# Fitting a nanobody to a RelE/ParE toxin

A methionine, greasy and flexible, sits on a helix dotted with acidic side chains. It marks our site on the target, a RelE/ParE family toxin from a bacterial type II toxin-antitoxin system. All structures and binding outcomes here come from computational prediction, with nothing measured.

The target: MKLRFLEPAEAEMMEAAAYYEVQVERLGTNFLDIIEAAVAEIIENPGTWPKNELGIQRRLVRRFPYSILYAVHEDEVIITAIMHQKQKPRYWIGRL

The starting nanobody: EVQLVESGGGLVQAGGSLRLSCVASGITIETRALAWYRQPPGNERDWVATIFGSGTLYADSVKGRFTVSRDNAKNTLYLQMNSLEPEDTATYYCWDERSKIWGQGTLVTVSS

Structure prediction before any mutation:
């Protein structure tokens, strides 16, 4: 199973990591490690997490107020958003 | 077991360039959050740069001068250091956040 981040999702992830790293040394790198672990679990079992009517699945990220939004297309997991919990529920829909 | 082995350190004059390597074994670096740190003589270890996927982060002190990259086929992380200053003198370490493993370090000395 292949993995791909949409450009806006990668930007969100790296912006969050930069924010946390400025606050506490290694916290940004820790955030990225937790994203790495979550994505690895998604790749192993892509059907595990809830899917909405548009086929987009959402997984909560432990210890941080974020969710990973993704879709499975053919043999690829596509990360569509690294969504902060305070974002509008469907702000990412234009990326589809 | 995870091992990280840094190399490429040495003596360089201010304004010079140097490329550090970190060869990994026991992990596949393509999907890892990996970082470079440095420890100046007699000081604490400072964060330098992090790479994950195609995304990179840099400490303000090195932005525009240092570039982190990797070669997935060689399972190797790189740090390209340009416009080196004496304050860049340090032992440089690569770090795997998942395993909490440091490399042995490679010494960079920048002479004025």
């Amino acid at each position: 199973m292949k993995l791909r981040f949409l450009e806006p999702a990668e930007a969100e992830m790296m912006e969050a990591a930069a924010y946390y790293e400025v606050q506490v040394e290694r916290l940004g790198t820790n955030f990225l490690d937790i994203i790495e672990a979550a994505v690895a679990e998604i790749i192993e079992n892509p059907g595990t997490w809830p899917k909405n009517e548009l086929g987009i699945q959402r997984r909560l990220v432990r210890r941080f107020p974020y969710s990973i939004l993704y879709a499975v297309h053919e043999d690829e997991v596509i990360i569509t958003a690294i969504m902060h919990q305070k974002q509008k529920p469907r702000y990412w829909i234009g990326r589809l | 077991e995870v091992q990280l082995v840094e190399s490429g350190g040495g003596l360089v004059q201010a304004g010079g360039s140097l490329r550090l390597s970190c060869v990994a074994s026991g992990i596949t670096i393509e999907t890892r959050a990996l970082a470079w740190y440095r420890q100046p003589p007699g000081n604490e270890r400072d964060w330098v740069a992090t790479i994950f996927g195609s995304g990179t982060l840099y400490a303000d002190s090195v932005k525009g001068r240092f570039t982190v990259s990797r070669d997935n086929a060689k399972n190797t992380l790189y740090l390209q250091m340009n416009s080196l200053e004496p304050e860049d003198t340090a032992t440089y370490y690569c770090w795997d956040e998942r395993s909490k493993i440091w490399g042995q370090g490679t010494l960079v000395t920048v002479s004025s």

Numbering runs sequentially along each chain, without an antibody scheme. That methionine is the target's M13, and the binder covers it with F52 of CDR2, while CDR1 and CDR3 face the target's D33 and E36. Each trial makes one or more swaps in the incumbent, the best binder so far.

## Trial 1: S54G+R98N

The predicted effect of S54G+R98N on binding is strongly negative. In the incumbent, S54 of CDR2 hydrogen-bonds to the target's E10, and R98 of CDR3 forms salt bridges with its D33 and E36. The variant cannot be placed reliably. Losing the hydroxyl, the positive charge or both could be responsible.

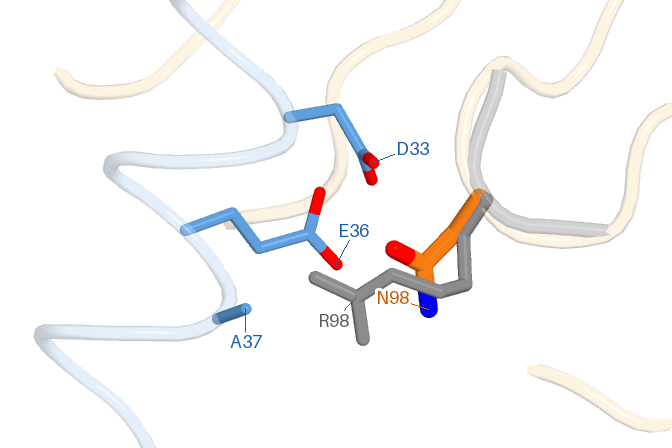
R98N on the earlier design's pose near the target's D33, E36 and A37, with the old side chain gray, the new one orange and target residues blue. Here and below, any dashes link polar atoms that lie close in one sampled model; the text goes by what most predictions agree on, which may be fewer bonds.

## Trial 2: E97Q

If we introduce E97Q, we expect much looser binding. E97 of CDR3 lies against the target's T29, N30 and D33, hydrogen-bonding to N30. Glutamine keeps the shape and removes a charge beside an aspartate, which sounds harmless, yet no trustworthy pose emerges. The contacts don't explain why.

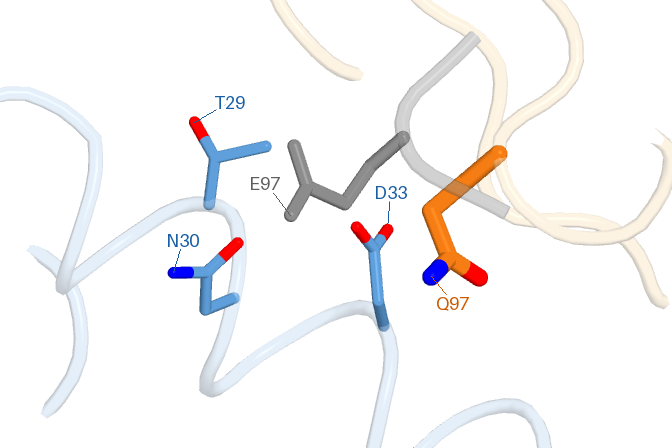
E97Q beside the target's T29, N30 and D33.

## Trial 3: E30S

If you make E30S in this binder, predicted binding goes down sharply. E30 of CDR1 has no lasting contact with the target, yet with serine the complex becomes uncertain. Any cause is probably indirect.

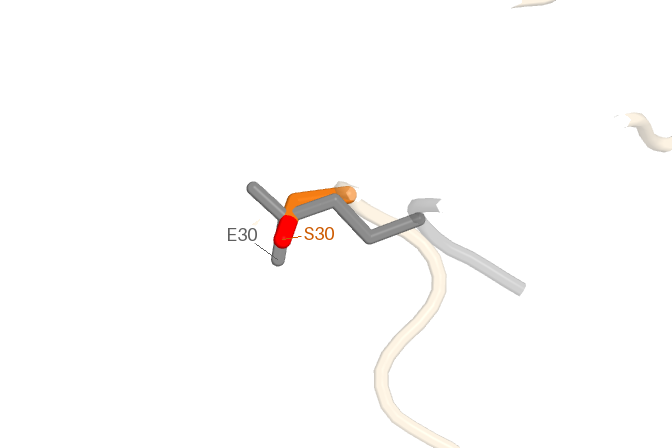
E30S, with no target residue near enough to draw.

## Trial 4: L57I+K100T

L57I+K100T is a large predicted loss for binding. L57 of CDR2 rests on the target's M14, A17 and A18, while K100 of CDR3 only grazes its N30. Both replacements branch close to the backbone, which may spoil the fit, but without a dependable pose neither can be singled out.

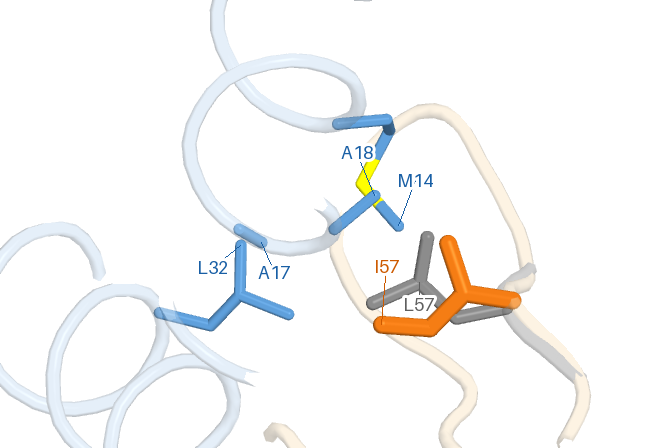
L57I on the earlier design's pose, near the target's M14, A17, A18 and L32.

## Trial 5: R32Y+F52L

The modelled effect of R32Y+F52L on binding is strongly negative. R32 of CDR1 forms a salt bridge with the target's E36, and F52 nestles among its M13, L32, I35 and E36. The pair gives up both a complementary charge and a broad ring, and the variant finds no convincing placement.

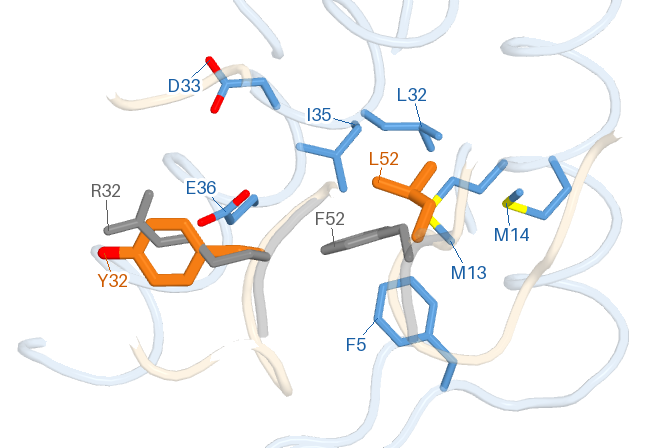
R32Y+F52L on the earlier design's pose, near target residues including M13, L32, I35 and E36.

## Trial 6: F52V+E97H

If we introduce F52V+E97H, the prediction is looser binding. Valine probably covers less of the target's M13 and L32 than phenylalanine does, and histidine replaces the binder's hydrogen-bond partner for N30. The pose is again unreliable, and either swap could be the cause.

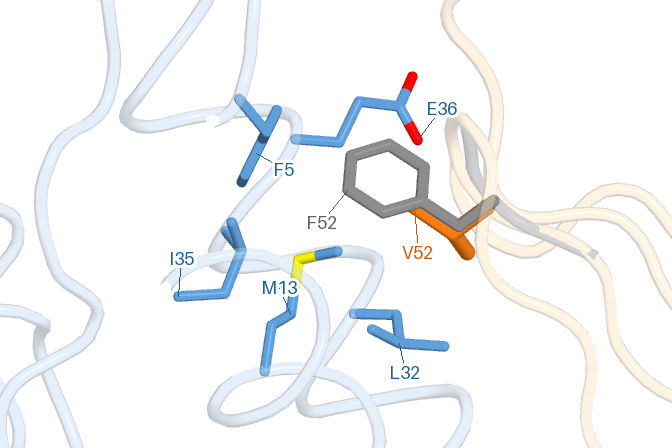
F52V on the earlier design's pose, near the target's F5, M13, L32, I35 and E36.

## Trial 7: E30S+G55S

If you make E30S+G55S, computed binding goes up substantially. G55 of CDR2 only brushes the target's E10 and M14, whereas serine hydrogen-bonds to E10 and leans on M14. The binder's position 30 still has no steady partner.

Since E30S alone fared badly, the new serine contacts are a tempting explanation, but without G55S alone the credit stays with the pair. Both swaps enter the incumbent.

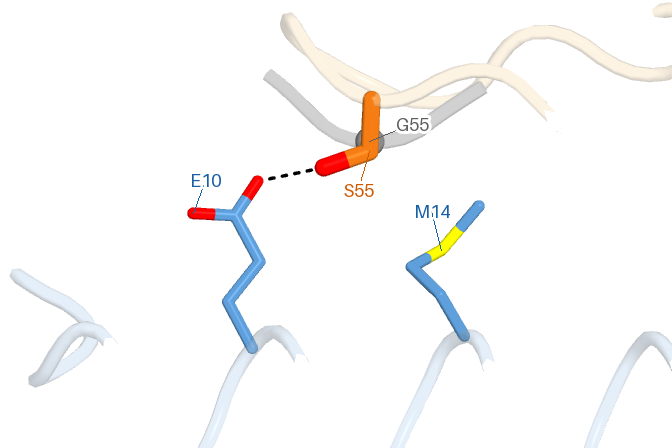
G55S beside the target's E10 and M14.

## Trial 8: K100R

K100R is a large predicted loss for binding. Arginine keeps the positive charge but gives up lysine's faint touch on the target's N30, while the binder's T50 gains a hydrogen bond to the target's T29. These small changes don't account for the drop.

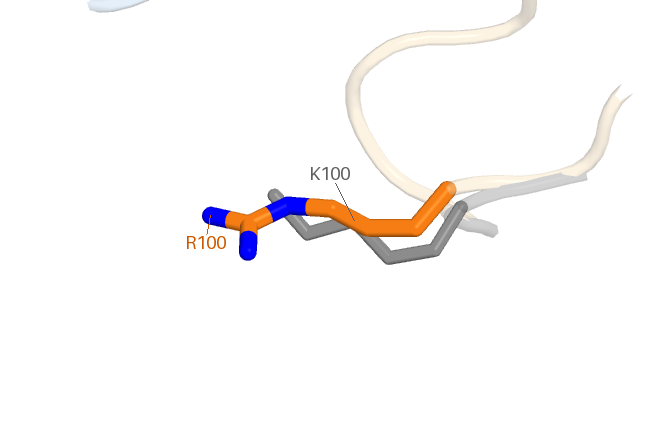
K100R with the old binder laid onto the new pose and no target residue close enough to draw.

## Trial 9: S55R

The expected effect of S55R on binding is strongly negative. Serine's hydrogen bond to the target's E10 and contact with M14 give way to a salt bridge with E10 and packing against F5 and M13. That looks attractive, but a long, charged side chain may be costly to bury here.

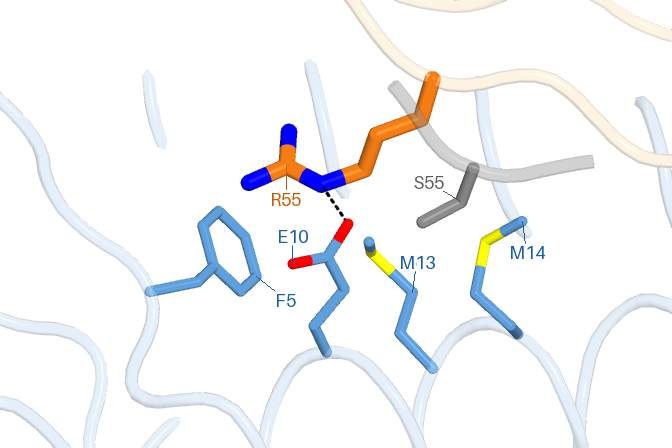
S55R among the target's F5, E10, M13 and M14.

## Trial 10: A35I

If we introduce A35I, the model shows much looser binding. The binder's A35, in CDR1, just reaches the target's T29. With isoleucine there is no credible pose, perhaps because the space suits little more than a methyl group.

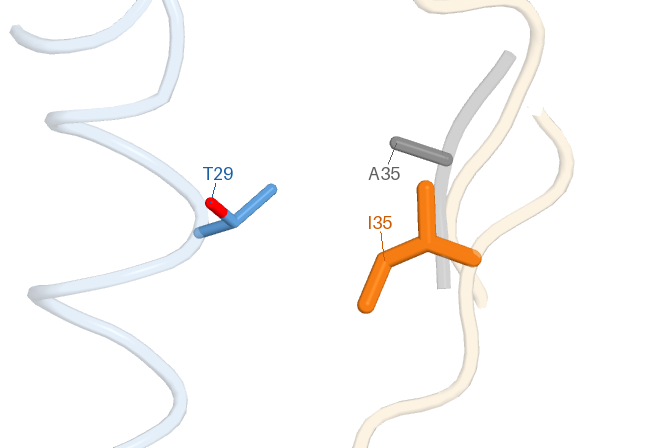
A35I next to the target's T29.

## Trial 11: G53L

If you make G53L, predicted binding goes up. G53 of CDR2 has no stable target contact, but leucine reaches F5, E10 and M13, plausibly covering greasy surface that glycine leaves open. Elsewhere, the binder's T31 meets the target's L3, its W47 meets E25, and its T50 hydrogen-bonds to T29. G53L joins E30S+G55S in the incumbent.

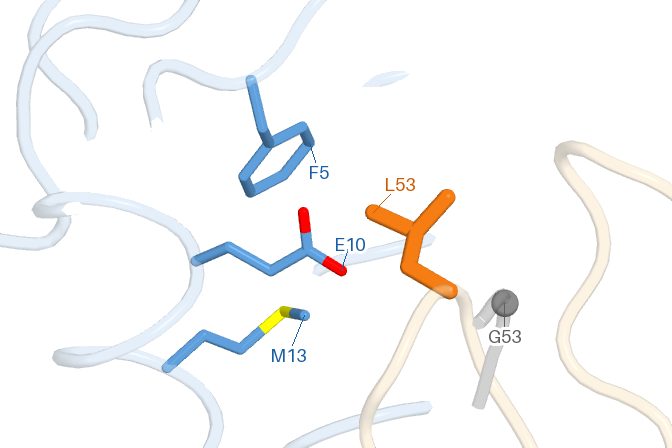
G53L beside the target's F5, E10 and M13.

## Trial 12: S55A+R98E

S55A+R98E is a large computed loss for binding. In this incumbent, S55 sits against the target's M14 and L32, and alanine keeps only M14. R98 lies along the target's E36 and A40, forming a salt bridge with E36, and glutamate puts a like charge there instead. Repulsion is plausible, though the swaps aren't separated.

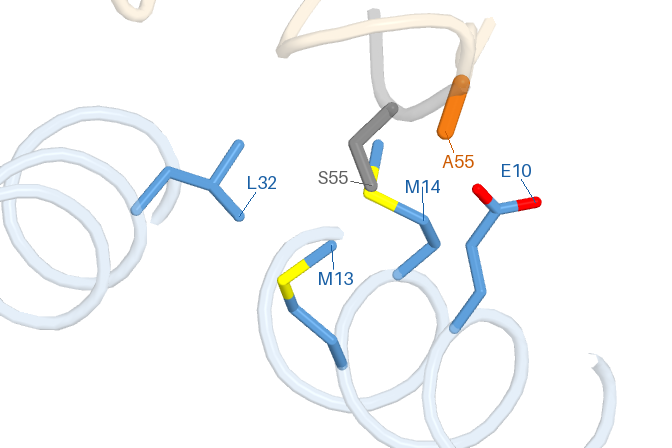
S55A near the target's E10, M13, M14 and L32.

## Trial 13: E97R

The predicted effect of E97R on binding is strongly negative. The binder's E97 sits close to the target's D33, acid against acid, and arginine turns that into a salt bridge. However, the binder's T31 loses the target's L3. Glutamine also failed here, so glutamate may serve a purpose that the local charges don't reveal.

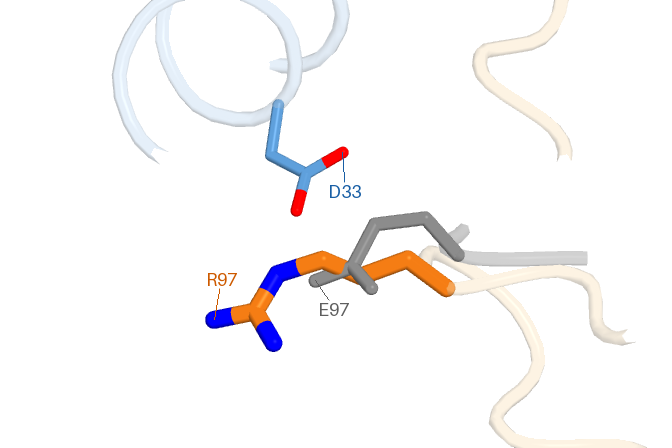
E97R beside the target's D33.

## Trial 14: T31P

If we introduce T31P, we expect far looser binding. T31 of CDR1 rests on the target's L3, whereas proline merely skims its E36. The binder shifts: framework residue W47 leaves the target's E25 and R26, and Y37 picks up E21 and E25. Proline's rigid backbone may reshape the loop.

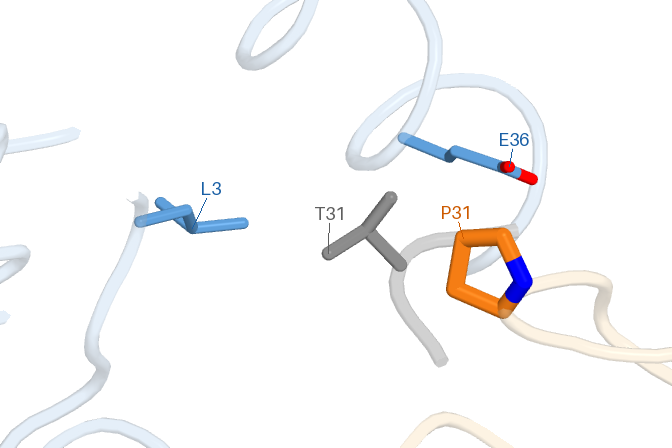
T31P with the target's L3 and E36.

## Trial 15: S55N

If you make S55N, modelled binding goes down steeply. Asparagine retains the target's M14 and L32 and adds a hydrogen bond to the M14 backbone. Meanwhile, the binder's T31 loses L3 and its S54 no longer packs against E10. As with arginine, extra bulk here may cost more than a new bond repays.

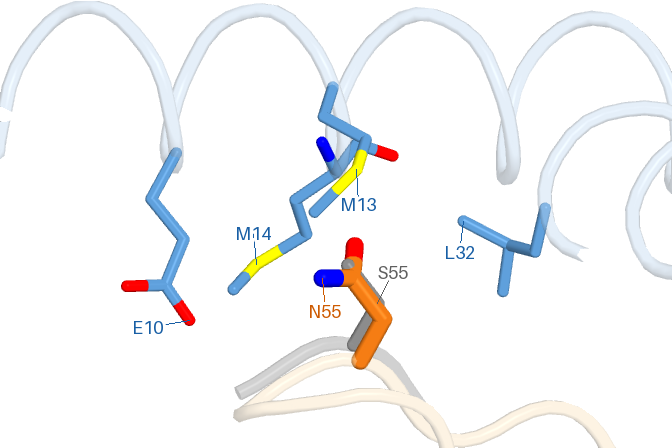
S55N among the target's E10, M13, M14 and L32.

## Trial 16: T31W+L53N

T31W+L53N is a large expected loss for binding. Tryptophan still touches the target's L3. Asparagine hydrogen-bonds to the target's E10 but abandons leucine's contacts with F5 and M13, and the binder's W47 comes away from E25 and R26. Lost hydrophobic cover could explain this, but so could the bulky tryptophan.

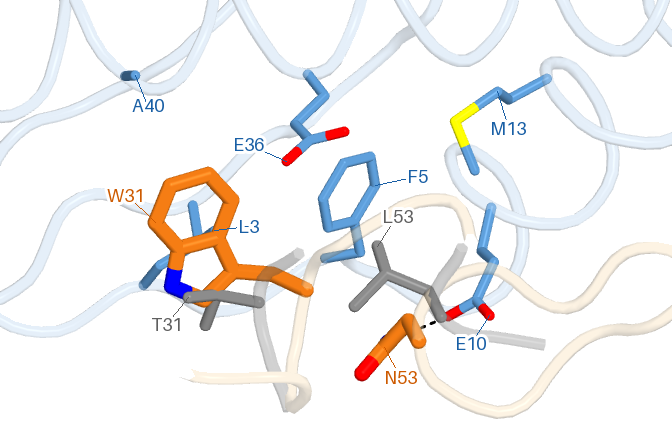
T31W+L53N near target residues including L3, F5, E10 and M13.

## Trial 17: L57I

The computed effect of L57I on binding is negative. In this incumbent, L57 spans the target's A17, E21, G28, T29 and L32. Isoleucine instead meets M14, A17 and A18, and the binder moves, parting its T31 from the target's L3. The two side chains are equal in size, so branching probably matters.

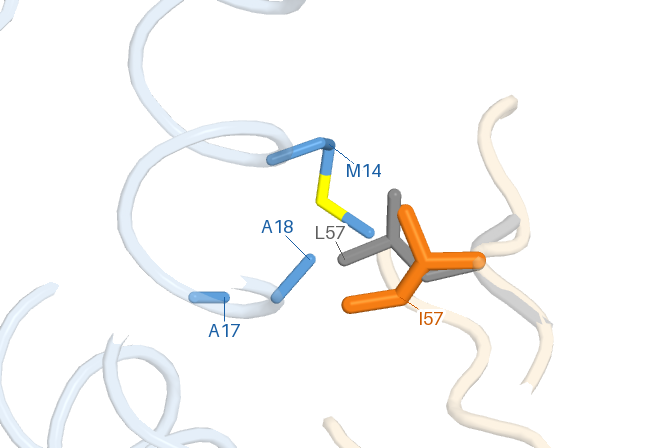
L57I with the old binder laid onto the new pose, near the target's M14, A17 and A18.

## Trial 18: L53F

If we introduce L53F, the prediction is roughly steady binding. Phenylalanine keeps the target's F5 and E10 and trades M13 for L3. The binder's R98 loses its salt bridge with E36, and its T50 loses the hydrogen bond to T29. The ring's new packing may offset those losses, and the incumbent keeps leucine.

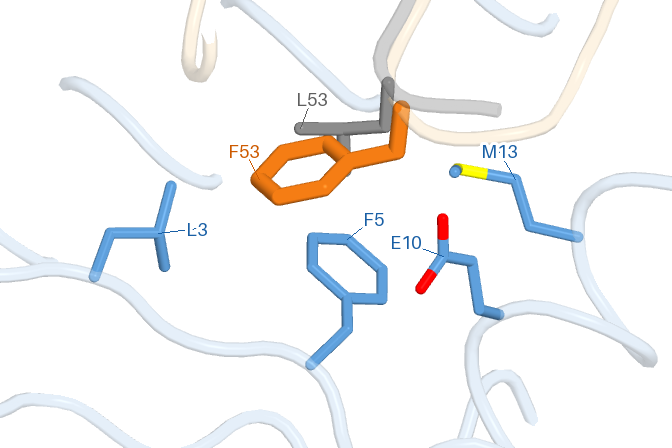
L53F near the target's L3, F5, E10 and M13.

## What this target wants

The best design is the trial 11 variant, carrying E30S+G53L+G55S, with a confidently modelled interface and far better predicted binding than the start.

Its sequence: EVQLVESGGGLVQAGGSLRLSCVASGITISTRALAWYRQPPGNERDWVATIFLSSTLYADSVKGRFTVSRDNAKNTLYLQMNSLEPEDTATYYCWDERSKIWGQGTLVTVSS

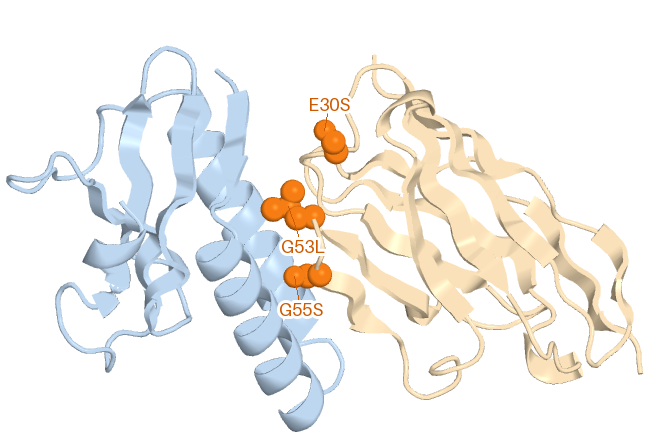
The final complex, with the target pale blue, the binder pale orange and side chains that differ from the start as orange spheres.

The predictions favor a CDR2 that covers the target's hydrophobic surface: F52 over M13 and L32, leucine or phenylalanine at 53 against F5, and leucine at 57 between A17 and L32. Between these, they favor small polar side chains, with S54 hydrogen-bonding to the target's E10 and S55 tucked against M14. The evidence for F52 and S54 comes only from paired swaps, and the binder's S30 is supported only alongside S55.

Around that core, the preferred binder keeps T31 on the target's L3, T50 on T29, W47 across E21, E25 and R26, and a positive R98 facing E36. It also keeps a small A35, plus E97 and K100, although contacts don't explain those last two preferences.

The predictions argue against proline at the binder's position 31, larger side chains at 35 or 55, and isoleucine at 57. They also warn against trusting a new salt bridge or hydrogen bond by itself: S55R, S55N and E97R each make one, and each is predicted to bind far less well.